# Nanobody design against a Holdemanella ComEA family protein

The target is a ComEA family DNA-binding protein from Holdemanella, and the sequence used here may be one domain of it. The binding site spans a short helix, neighbouring strands and the loops around them.

Target sequence: MQVEIKGAIQNPGVYTLKRNSSISSLIQMSGGLLENSDTSRISFNYILQDKDVVVIPEKQEVKLISINSATLEELQTLPGIGPAIAQRIMEYRKSNTFQSLEQIQNVKGIGPAMFNKIKDKICL

Starting nanobody (VHH) sequence: QLQLVESGGGLVQAGGSMRLSCAASGSISGYVMGWHRQAPGKQRELVAAISDENIAYDDSVKGRFTISRDNTKNTVYLQMNSLKVEDTAVYYCARYGDGLFGRYYWGQGTQVTVSS

Folding the sequences together gives this model.
């Protein structure tokens, strides 16, 4: 069984493993994860299939999303912000410039719980 | 503190064979062990790795090099056959980190020089 691993891994490349090997086995054979790896979306017990490609993402540098200038697509990267709420942010800022982060709660659909989820990911 | 000591390097003519050994000061059972090499002016690169269940080789050495281990002696071997001038490098033994993370342990390296 041949599989490839790339990204935030010590020894990226193509590996020949026994059938029924897991992602964790591949990571171990390839030397382990880098300190900057993002494992939040990795299912370590997943059983690999022939010709699988595993990409180990890097942790993102904290890039704050400007609520006054971000694109519709960028706004949708925020947790809990889907297309409808992102559109409402866009409409709100046509007539109003956000003067504080807390003012995003003036947008319908963004209450205190939502604000707490996004406050560390946004800027003016 | 785990220590790894490589031995068996030296000068060999192209087409020849050489066997490297890596003696560990502690248990290697359950760990992935690796041989890496660094040619002058190049970055250190994987040559071969061995776990309890799997063996991996860089494409440039497949069919020519064989990695093996003896867990009772805490020793890893690299049998190198059909050596080429391109195989000239310092060869390092490594014990990879415990689990998915953890500290690599590296040996000091042994020079392998292949002359034409």
């Amino acid at each position: 069984m041949q599989v490839e691993i790339k990204g935030a891994i010590q020894n990226p490349g193509v590996y020949t493993l026994k059938r029924n090997s897991s992602i964790s086995s591949l990571i171990q054979m390839s030397g382990g994860l880098l300190e900057n790896s993002d494992t939040s979306r990795i299912s370590f017990n997943y059983i690999l299939q022939d010709k699988d490609v595993v990409v180990i993402p890097e942790k993102q540098e904290v890039k704050l999303i400007s609520i006054n200038s971000a694109t519709l697509e960028e706004l949708q990267t925020l947790p809990g912000i889907g297309p409808a709420i992102a559109q409402r942010i866009m409409e709100y800022r046509k007539s109003n410039t956000f003067q504080s982060l807390e003012q995003i709660q003036n947008v319908k659909g963004i209450g205190p719980a939502m604000f707490n989820k996004i406050k560390d990911k946004i800027c003016l | 503190q785990l220590q790894l000591v490589e031995s068996g390097g030296g000068l060999v003519q192209a087409g020849g064979s050489m066997r490297l050994s890596c003696a560990a000061s502690g248990s290697i059972s359950g760990y992935v062990m690796g041989w890496h090499r660094q040619a002058p002016g190049k970055q250190r690169e994987l040559v071969a790795a061995i776990s309890d269940e799997n063996i991996a080789y860089d494409d440039s050495v497949k069919g020519r090099f064989t990695i093996s281990r003896d867990n009772t002696k805490n020793t890893v071997y690299l049998q190198m056959n059909s050596l080429k001038v391109e195989d000239t490098a310092v060869y390092y033994c490594a014990r990879y980190g415990d689990g998915l993370f953890g500290r690599y342990y590296w040996g000091q390296g042994t020079q392998v020089t292949v002359s034409s």

All structures and binding outcomes below come from computation, and none is measured. Residues are numbered sequentially along each chain, not by an antibody scheme. Every change is made in the binder, on the running best, which is initially the starting design.

In that design, CDR1 Val32 rests on target Gln28 and Met29, and framework Leu46 on target Asn11 and Tyr15. CDR2 meets target Tyr15, Leu17, Lys18 and Met29. CDR3 reaches from target Gln10 and Asn11, across Gly31 and Leu33, to Ser24, Ile27 and Phe44.

## CDR2 and the far end of CDR3

For variant p.Ser51Ile, predicted target affinity is lower than that of the running best. Ser51 in CDR2 only grazes target Met29, and with isoleucine the binder cannot be placed reliably. A branched side chain may need more room than this spot offers, but there are no new contacts to confirm that.

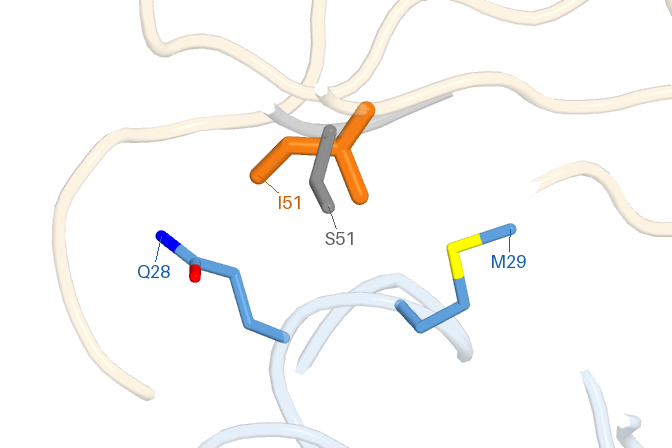
The p.Ser51Ile change beside target Gln28 and Met29, with the old side chain gray, the new one orange and target residues blue. Dashes in these pictures mark polar contacts in a single prediction; only those that persist from model to model count as bonds in the text.

Against the running best, p.Asn54Val is predicted to make a poorer binder. Asn54 in CDR2 lies against target Leu17 and Met29 and hydrogen-bonds to the backbone of target Lys18. The valine variant has no dependable docked structure. Valine's side chain cannot form that hydrogen bond, a plausible cause of the loss.

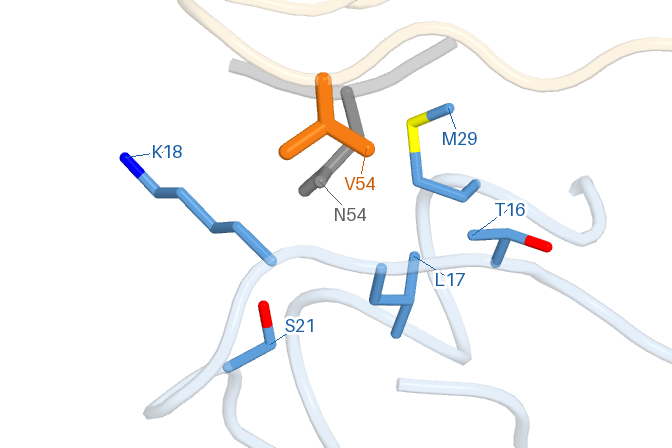
The p.Asn54Val change among target Thr16, Leu17, Lys18, Ser21 and Met29.

Under p.Tyr104His, predicted affinity holds about steady. Tyr104 in CDR3 rests on target Gln10 and Gly31, with hydrogen bonds to target Asn11 and the Gly31 backbone. Histidine keeps only the Gly31 bond, while binder Leu100 picks up packing against target Leu33. The lost contacts seem either minor or compensated, and tyrosine stays.

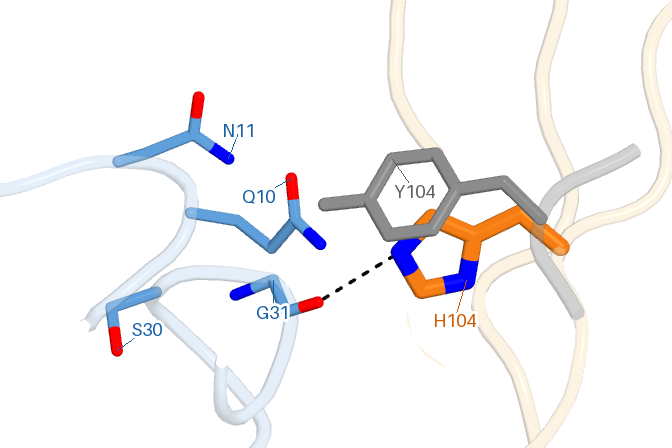
The p.Tyr104His change with target Gln10, Asn11, Ser30 and Gly31.

Variant p.Ile55Met has a computed affinity similar to the running best's. Both side chains at this CDR2 position merely brush target Thr16 and Met29. The more flexible methionine finds no new partner and is not kept.

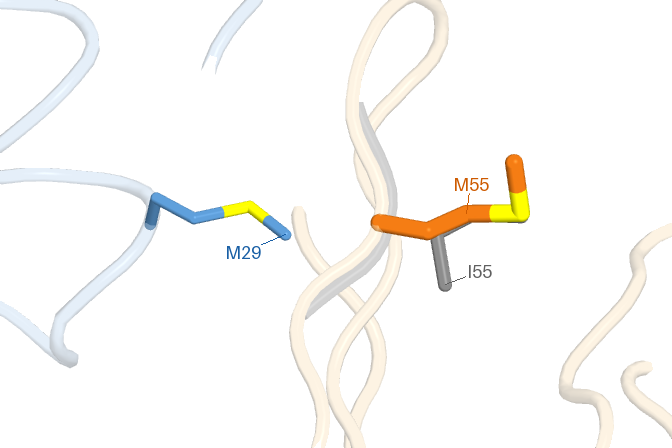
The p.Ile55Met change near target Met29.

Compared with the running best, p.Tyr104Phe is predicted to leave binding essentially unchanged. Phenylalanine still rests on target Gly31 but gives up the hydrogen bonds and the contact with target Gln10. As with histidine, this suggests that the bond to target Asn11 is dispensable. Tyr104 remains.

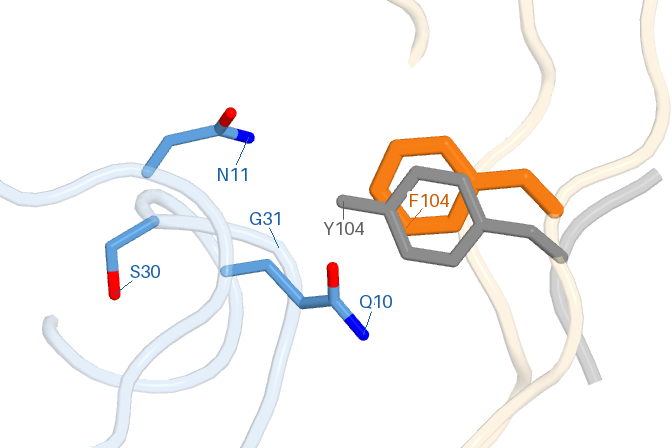
The p.Tyr104Phe change with target Gln10, Asn11, Ser30 and Gly31.

Under p.Glu53Trp, modelled affinity goes down. Glu53 in CDR2 has only a glancing contact with target Lys18, and the tryptophan variant yields no trustworthy pose. Added bulk or the loss of a negative charge near the lysine could matter, but the contacts do not settle it.

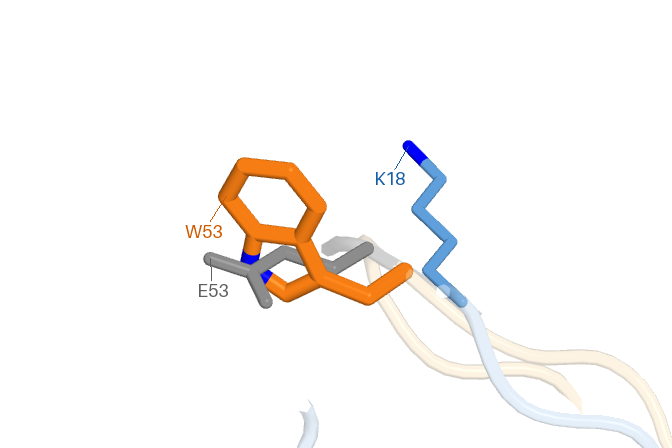
The p.Glu53Trp change beside target Lys18.

For variant p.Asn54Ile, predicted affinity falls below the running best's. Its placement on the target is uncertain. Like valine, isoleucine is nonpolar and branches close to the backbone, and hydrophobicity appears to be no substitute for the amide that bonds to target Lys18.

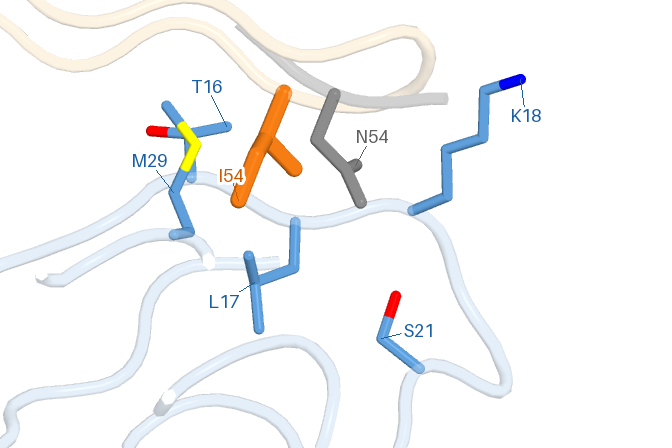
The p.Asn54Ile change among target Thr16, Leu17, Lys18, Ser21 and Met29.

Against the running best, p.Ser51Gly + p.Glu53Phe is expected to give a poorer binder. The original residues lightly touch target Met29 and Lys18, respectively, and the variant has no reliable bound arrangement. Glycine may loosen CDR2, and phenylalanine may repeat tryptophan's problem, but their effects cannot be separated.

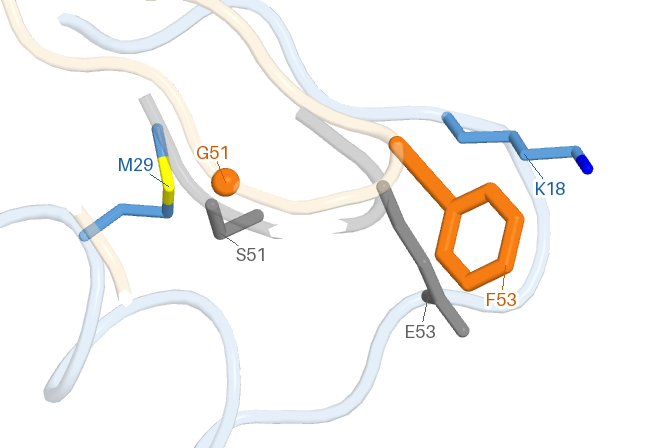
The p.Ser51Gly + p.Glu53Phe changes with target Lys18 and Met29.

Under p.Ala49Phe, predicted affinity drops sharply. Ala49, at the start of CDR2, just reaches target Met29, and with phenylalanine no convincing complex emerges. A light contact need not mean spare room: the alanine may sit where the two proteins approach too closely for a ring.

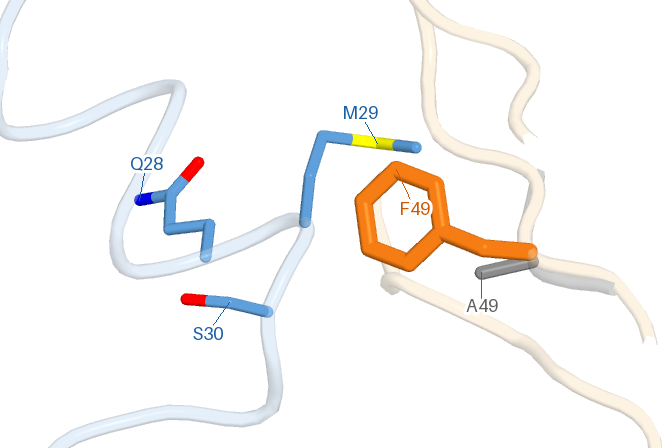
The p.Ala49Phe variant laid onto the earlier design's pose, with target Gln28, Met29 and Ser30.

Variant p.Ile55Leu is similar to the running best in predicted affinity. Leucine skims target Thr16 and Met29 just as isoleucine and methionine do, so the position seems indifferent among these hydrophobic residues. The starting design is still the running best.

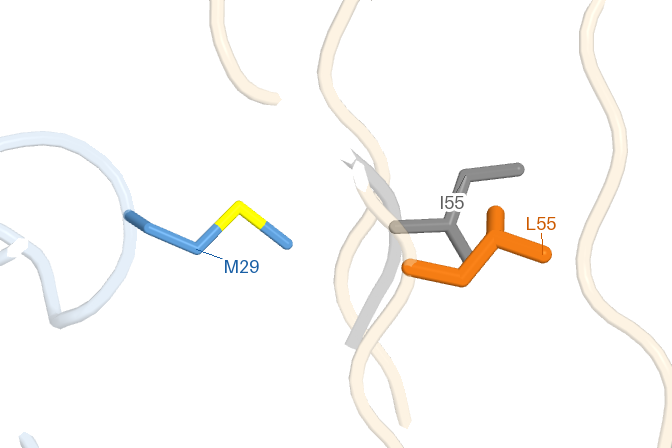
The p.Ile55Leu change near target Met29.

## CDR3 and CDR1 along the target helix

Against the running best, p.Leu100His is predicted to make a better binder. Leu100 in CDR3 sits against target Ser24, Ile27 and Phe44, and its backbone hydrogen-bonds to that of target Leu33. Histidine keeps all of this, adding a hydrogen bond to target Ser24 and packing against Leu33. Next door, binder Phe101 gains contacts with target Leu34, Glu35 and Thr39. A flat ring may fill this partly polar, partly hydrophobic patch better and help seat the loop. The change is carried forward.

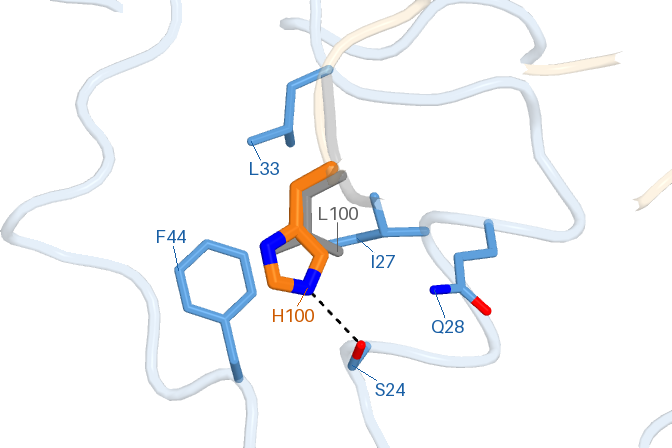
The p.Leu100His change with target Ser24, Ile27, Gln28, Leu33 and Phe44.

Under p.Tyr96Lys, computed affinity goes up. Tyr96 in CDR3 rests only on target Gly31, whereas lysine also lies along target Gln28 and hydrogen-bonds to it. The backbone of binder Gly99 gains a bond to the same glutamine, while binder Tyr104 loses its bond to target Asn11. A long, flexible hydrogen-bond donor seems to suit the glutamine's amide better than a rigid ring does. Lys96 joins His100 in the running best.

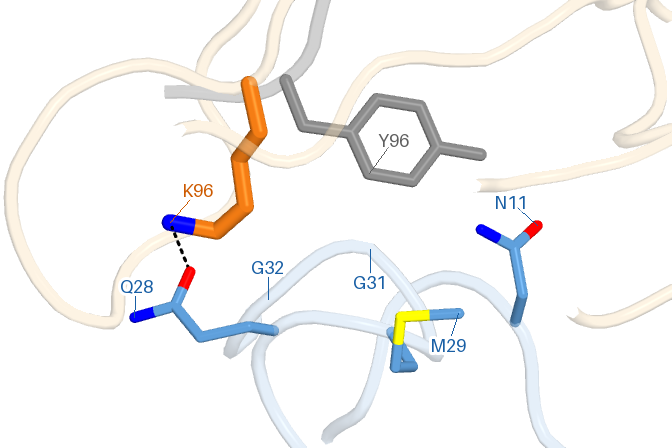
The p.Tyr96Lys change with target Asn11, Gln28, Met29, Gly31 and Gly32.

For variant p.Val32Ala, predicted affinity is lower than the running best's. Valine covers target Gln28 and Met29, while alanine scarcely reaches Gln28. Binder His100 also loses its hydrogen bond to target Ser24 and its packing against Ser24 and Ile27. This suggests that Val32 helps position CDR3 as well as touching the helix, and it is retained.

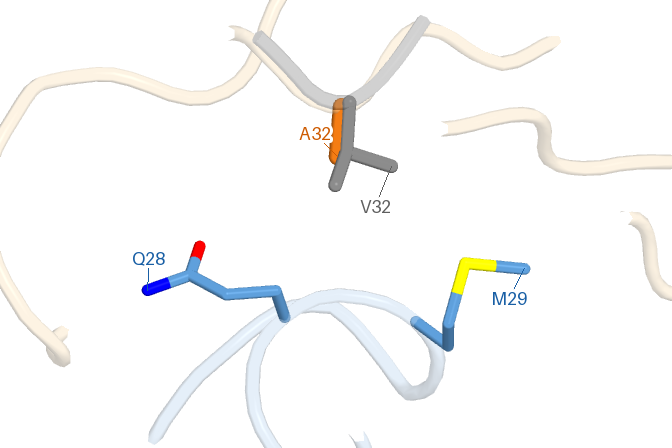
The p.Val32Ala change beside target Gln28 and Met29.

Compared with the running best, p.Ser29Arg + p.His100Trp is predicted to improve binding. Binder position 29, in CDR1, has no consistent target contact as either serine or arginine. Trp100 gives up histidine's hydrogen bond to target Ser24 and its packing against Leu33, but keeps the backbone bond and spreads over target Ser24, Ile27, Gln28 and Phe44.

Elsewhere, binder Leu46 gains packing with target Tyr15 and Ser30, and binder Ala49 with target Met29. Binder Asn54, Ala56 and Phe101 ease away from target Leu17, Tyr15 and Thr39, respectively. The broad indole ring is a plausible source of the gain, but no variant isolates it from the arginine. Both changes are carried forward.

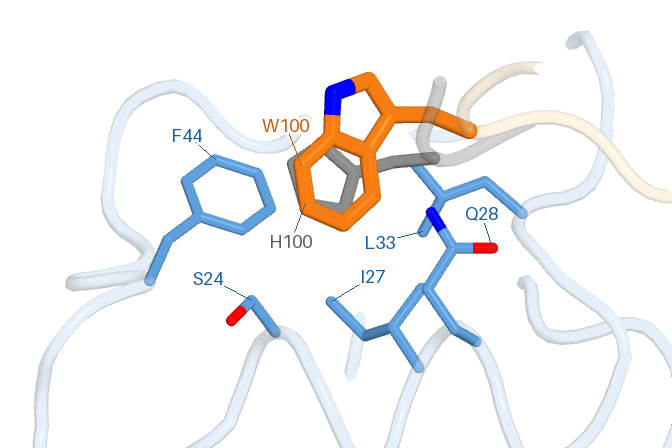
The p.His100Trp change with target Ser24, Ile27, Gln28, Leu33 and Phe44.

Under p.Val32Phe, modelled affinity falls steeply. Valine's fit against target Gln28 and Met29 gives way to a complex that cannot be modelled with confidence. Taken with the alanine result, this points to a size requirement: alanine seems too short, and phenylalanine too bulky.

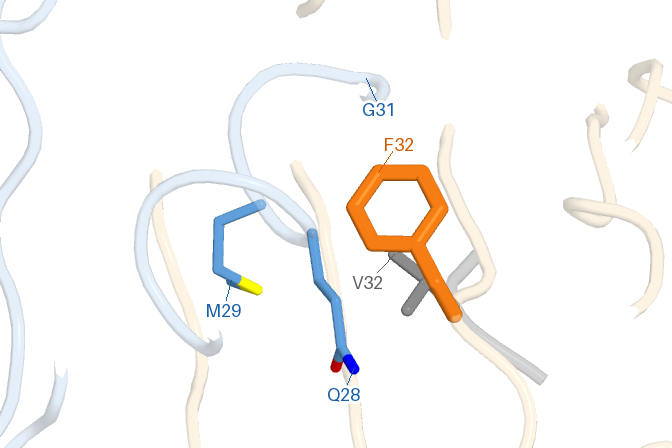
The p.Val32Phe change with target Gln28, Met29 and Gly31.

## CDR2 and CDR3 around target Gln28 and Met29

Variant p.Asn54Gly + p.Lys96Arg has far lower predicted affinity than the running best. By this stage, binder Asn54 touches target Lys18 and Met29 and hydrogen-bonds to target Ser21, Ser25 and the Lys18 backbone. Glycine only grazes target Thr16, Leu17 and Met29. Arg96 still bonds to target Gln28 and adds bonds to the Gln28 and Gly31 backbones, but no longer packs along the glutamine.

The CDR2 backbone finds new bonds to target Thr16 and Lys18, while binder Leu46 loses target Tyr15 and Ser30, and binder Ala49 loses Met29. Removing the asparagine fits the earlier losses at that position, though arginine may share the blame.

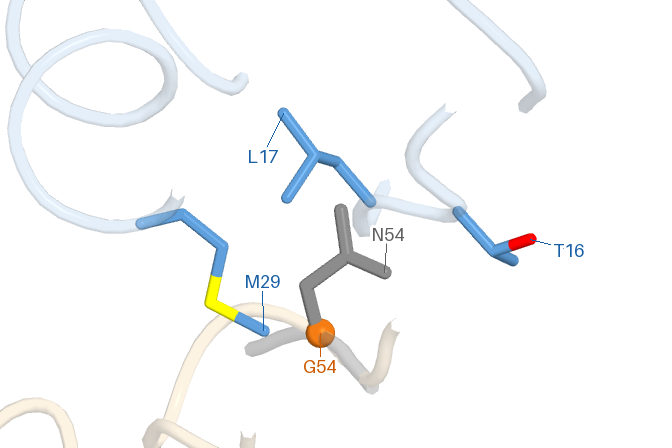
The p.Asn54Gly change with target Thr16, Leu17 and Met29, the old binder laid onto the new pose.

Against the running best, p.Lys96Asn + p.Phe101Ile is predicted to give a much poorer binder. Asn96 keeps a hydrogen bond to target Gln28 but loses lysine's packing against Gln28 and Gly31. Binder Phe101 spans target Leu33, Leu34 and Glu35, whereas isoleucine reaches only Glu35. Binder Leu46 and Ala49 lose the same contacts as in the previous variant, and binder Asn54, Ala56 and Gly102 gain contacts with target Leu17, Tyr15 and Gln10, respectively. Reduced CDR3 packing is a likely cause, with either change possibly responsible.

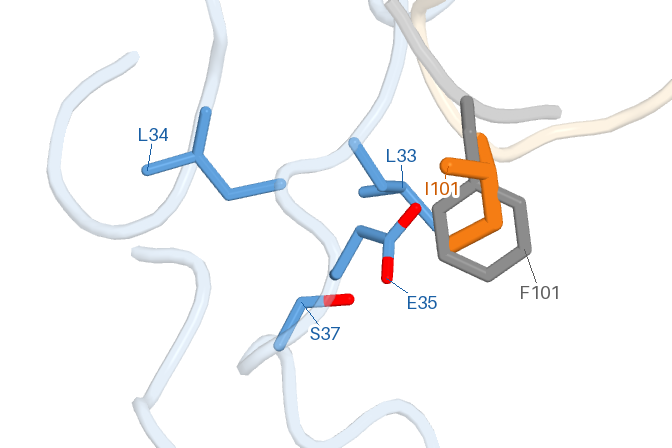
The p.Phe101Ile change with target Leu33, Leu34, Glu35 and Ser37.

Under p.Gly99Lys, expected affinity goes down a long way. The backbone hydrogen bond from Gly99 to target Gln28 is replaced by simple packing. That glutamine also loses its contact with binder Val32 and its bond to binder Lys96. A long side chain here probably crowds the arrangement around it.

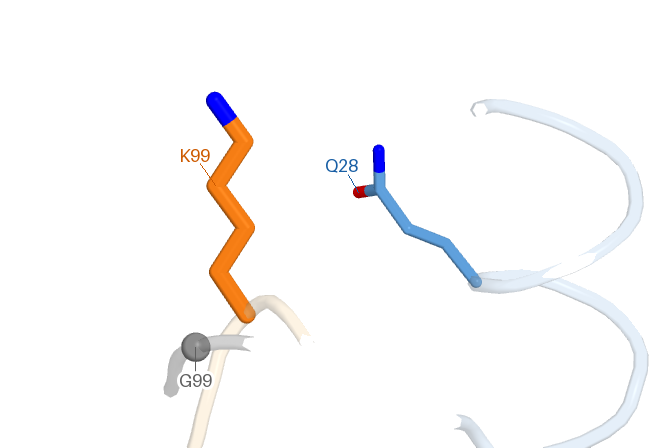
The p.Gly99Lys change beside target Gln28.

For variant p.Ala49Phe, now made on the updated running best, predicted affinity is again far lower. Ala49 rests on target Met29, and phenylalanine reaches both Met29 and Gly31. However, binder Val32 loses target Met29, and binder Leu46 loses target Tyr15 and Ser30. New contacts from binder Asn54, Ala56 and Tyr104 do not make up the difference. The ring appears to act as a wedge, gaining contact at its neighbours' expense.

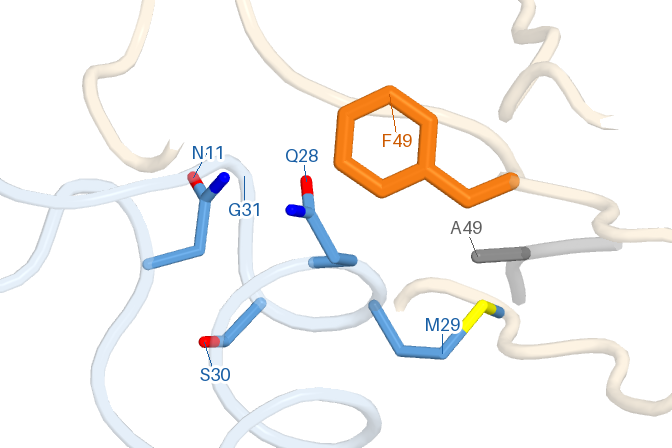
The p.Ala49Phe change with target Asn11, Gln28, Met29, Ser30 and Gly31.

## The whole interface

The best design overall carries p.Ser29Arg + p.Tyr96Lys + p.Leu100Trp. It is predicted to bind far better than the starting design, and its interface is modelled with confidence.

Final sequence: QLQLVESGGGLVQAGGSMRLSCAASGSIRGYVMGWHRQAPGKQRELVAAISDENIAYDDSVKGRFTISRDNTKNTVYLQMNSLKVEDTAVYYCARKGDGWFGRYYWGQGTQVTVSS

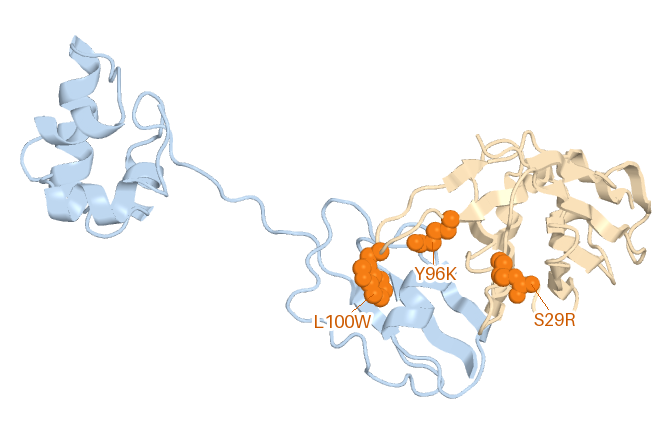
The final complex, with the target pale blue, the binder pale orange and side chains that differ from the start as orange spheres.

The predictions favor a binder that closely surrounds target Gln28 and Met29 and lays CDR3 along the following loop. In CDR3, that means a long hydrogen-bond donor such as lysine at 96, glycine at 99, and an aromatic ring at 100 facing target Ser24, Ile27 and Phe44. Histidine helps there on its own, and tryptophan does better in company with binder Arg29. Binder Phe101 seems worth keeping against target Leu33 to Glu35, although it is never changed alone.

Outside CDR3, the predictions favor a medium-sized hydrophobic residue at binder position 32, small residues at 49 and 51, and the polar amide of Asn54. Binder positions 55 and 104 tolerate the conservative substitutions tried, without predicted benefit.

The changes to avoid, by these predictions, are aromatic bulk at binder positions 32, 49 and 53, branched hydrophobic residues at 51 and 54, a long side chain at 99, and trimming Val32 to alanine.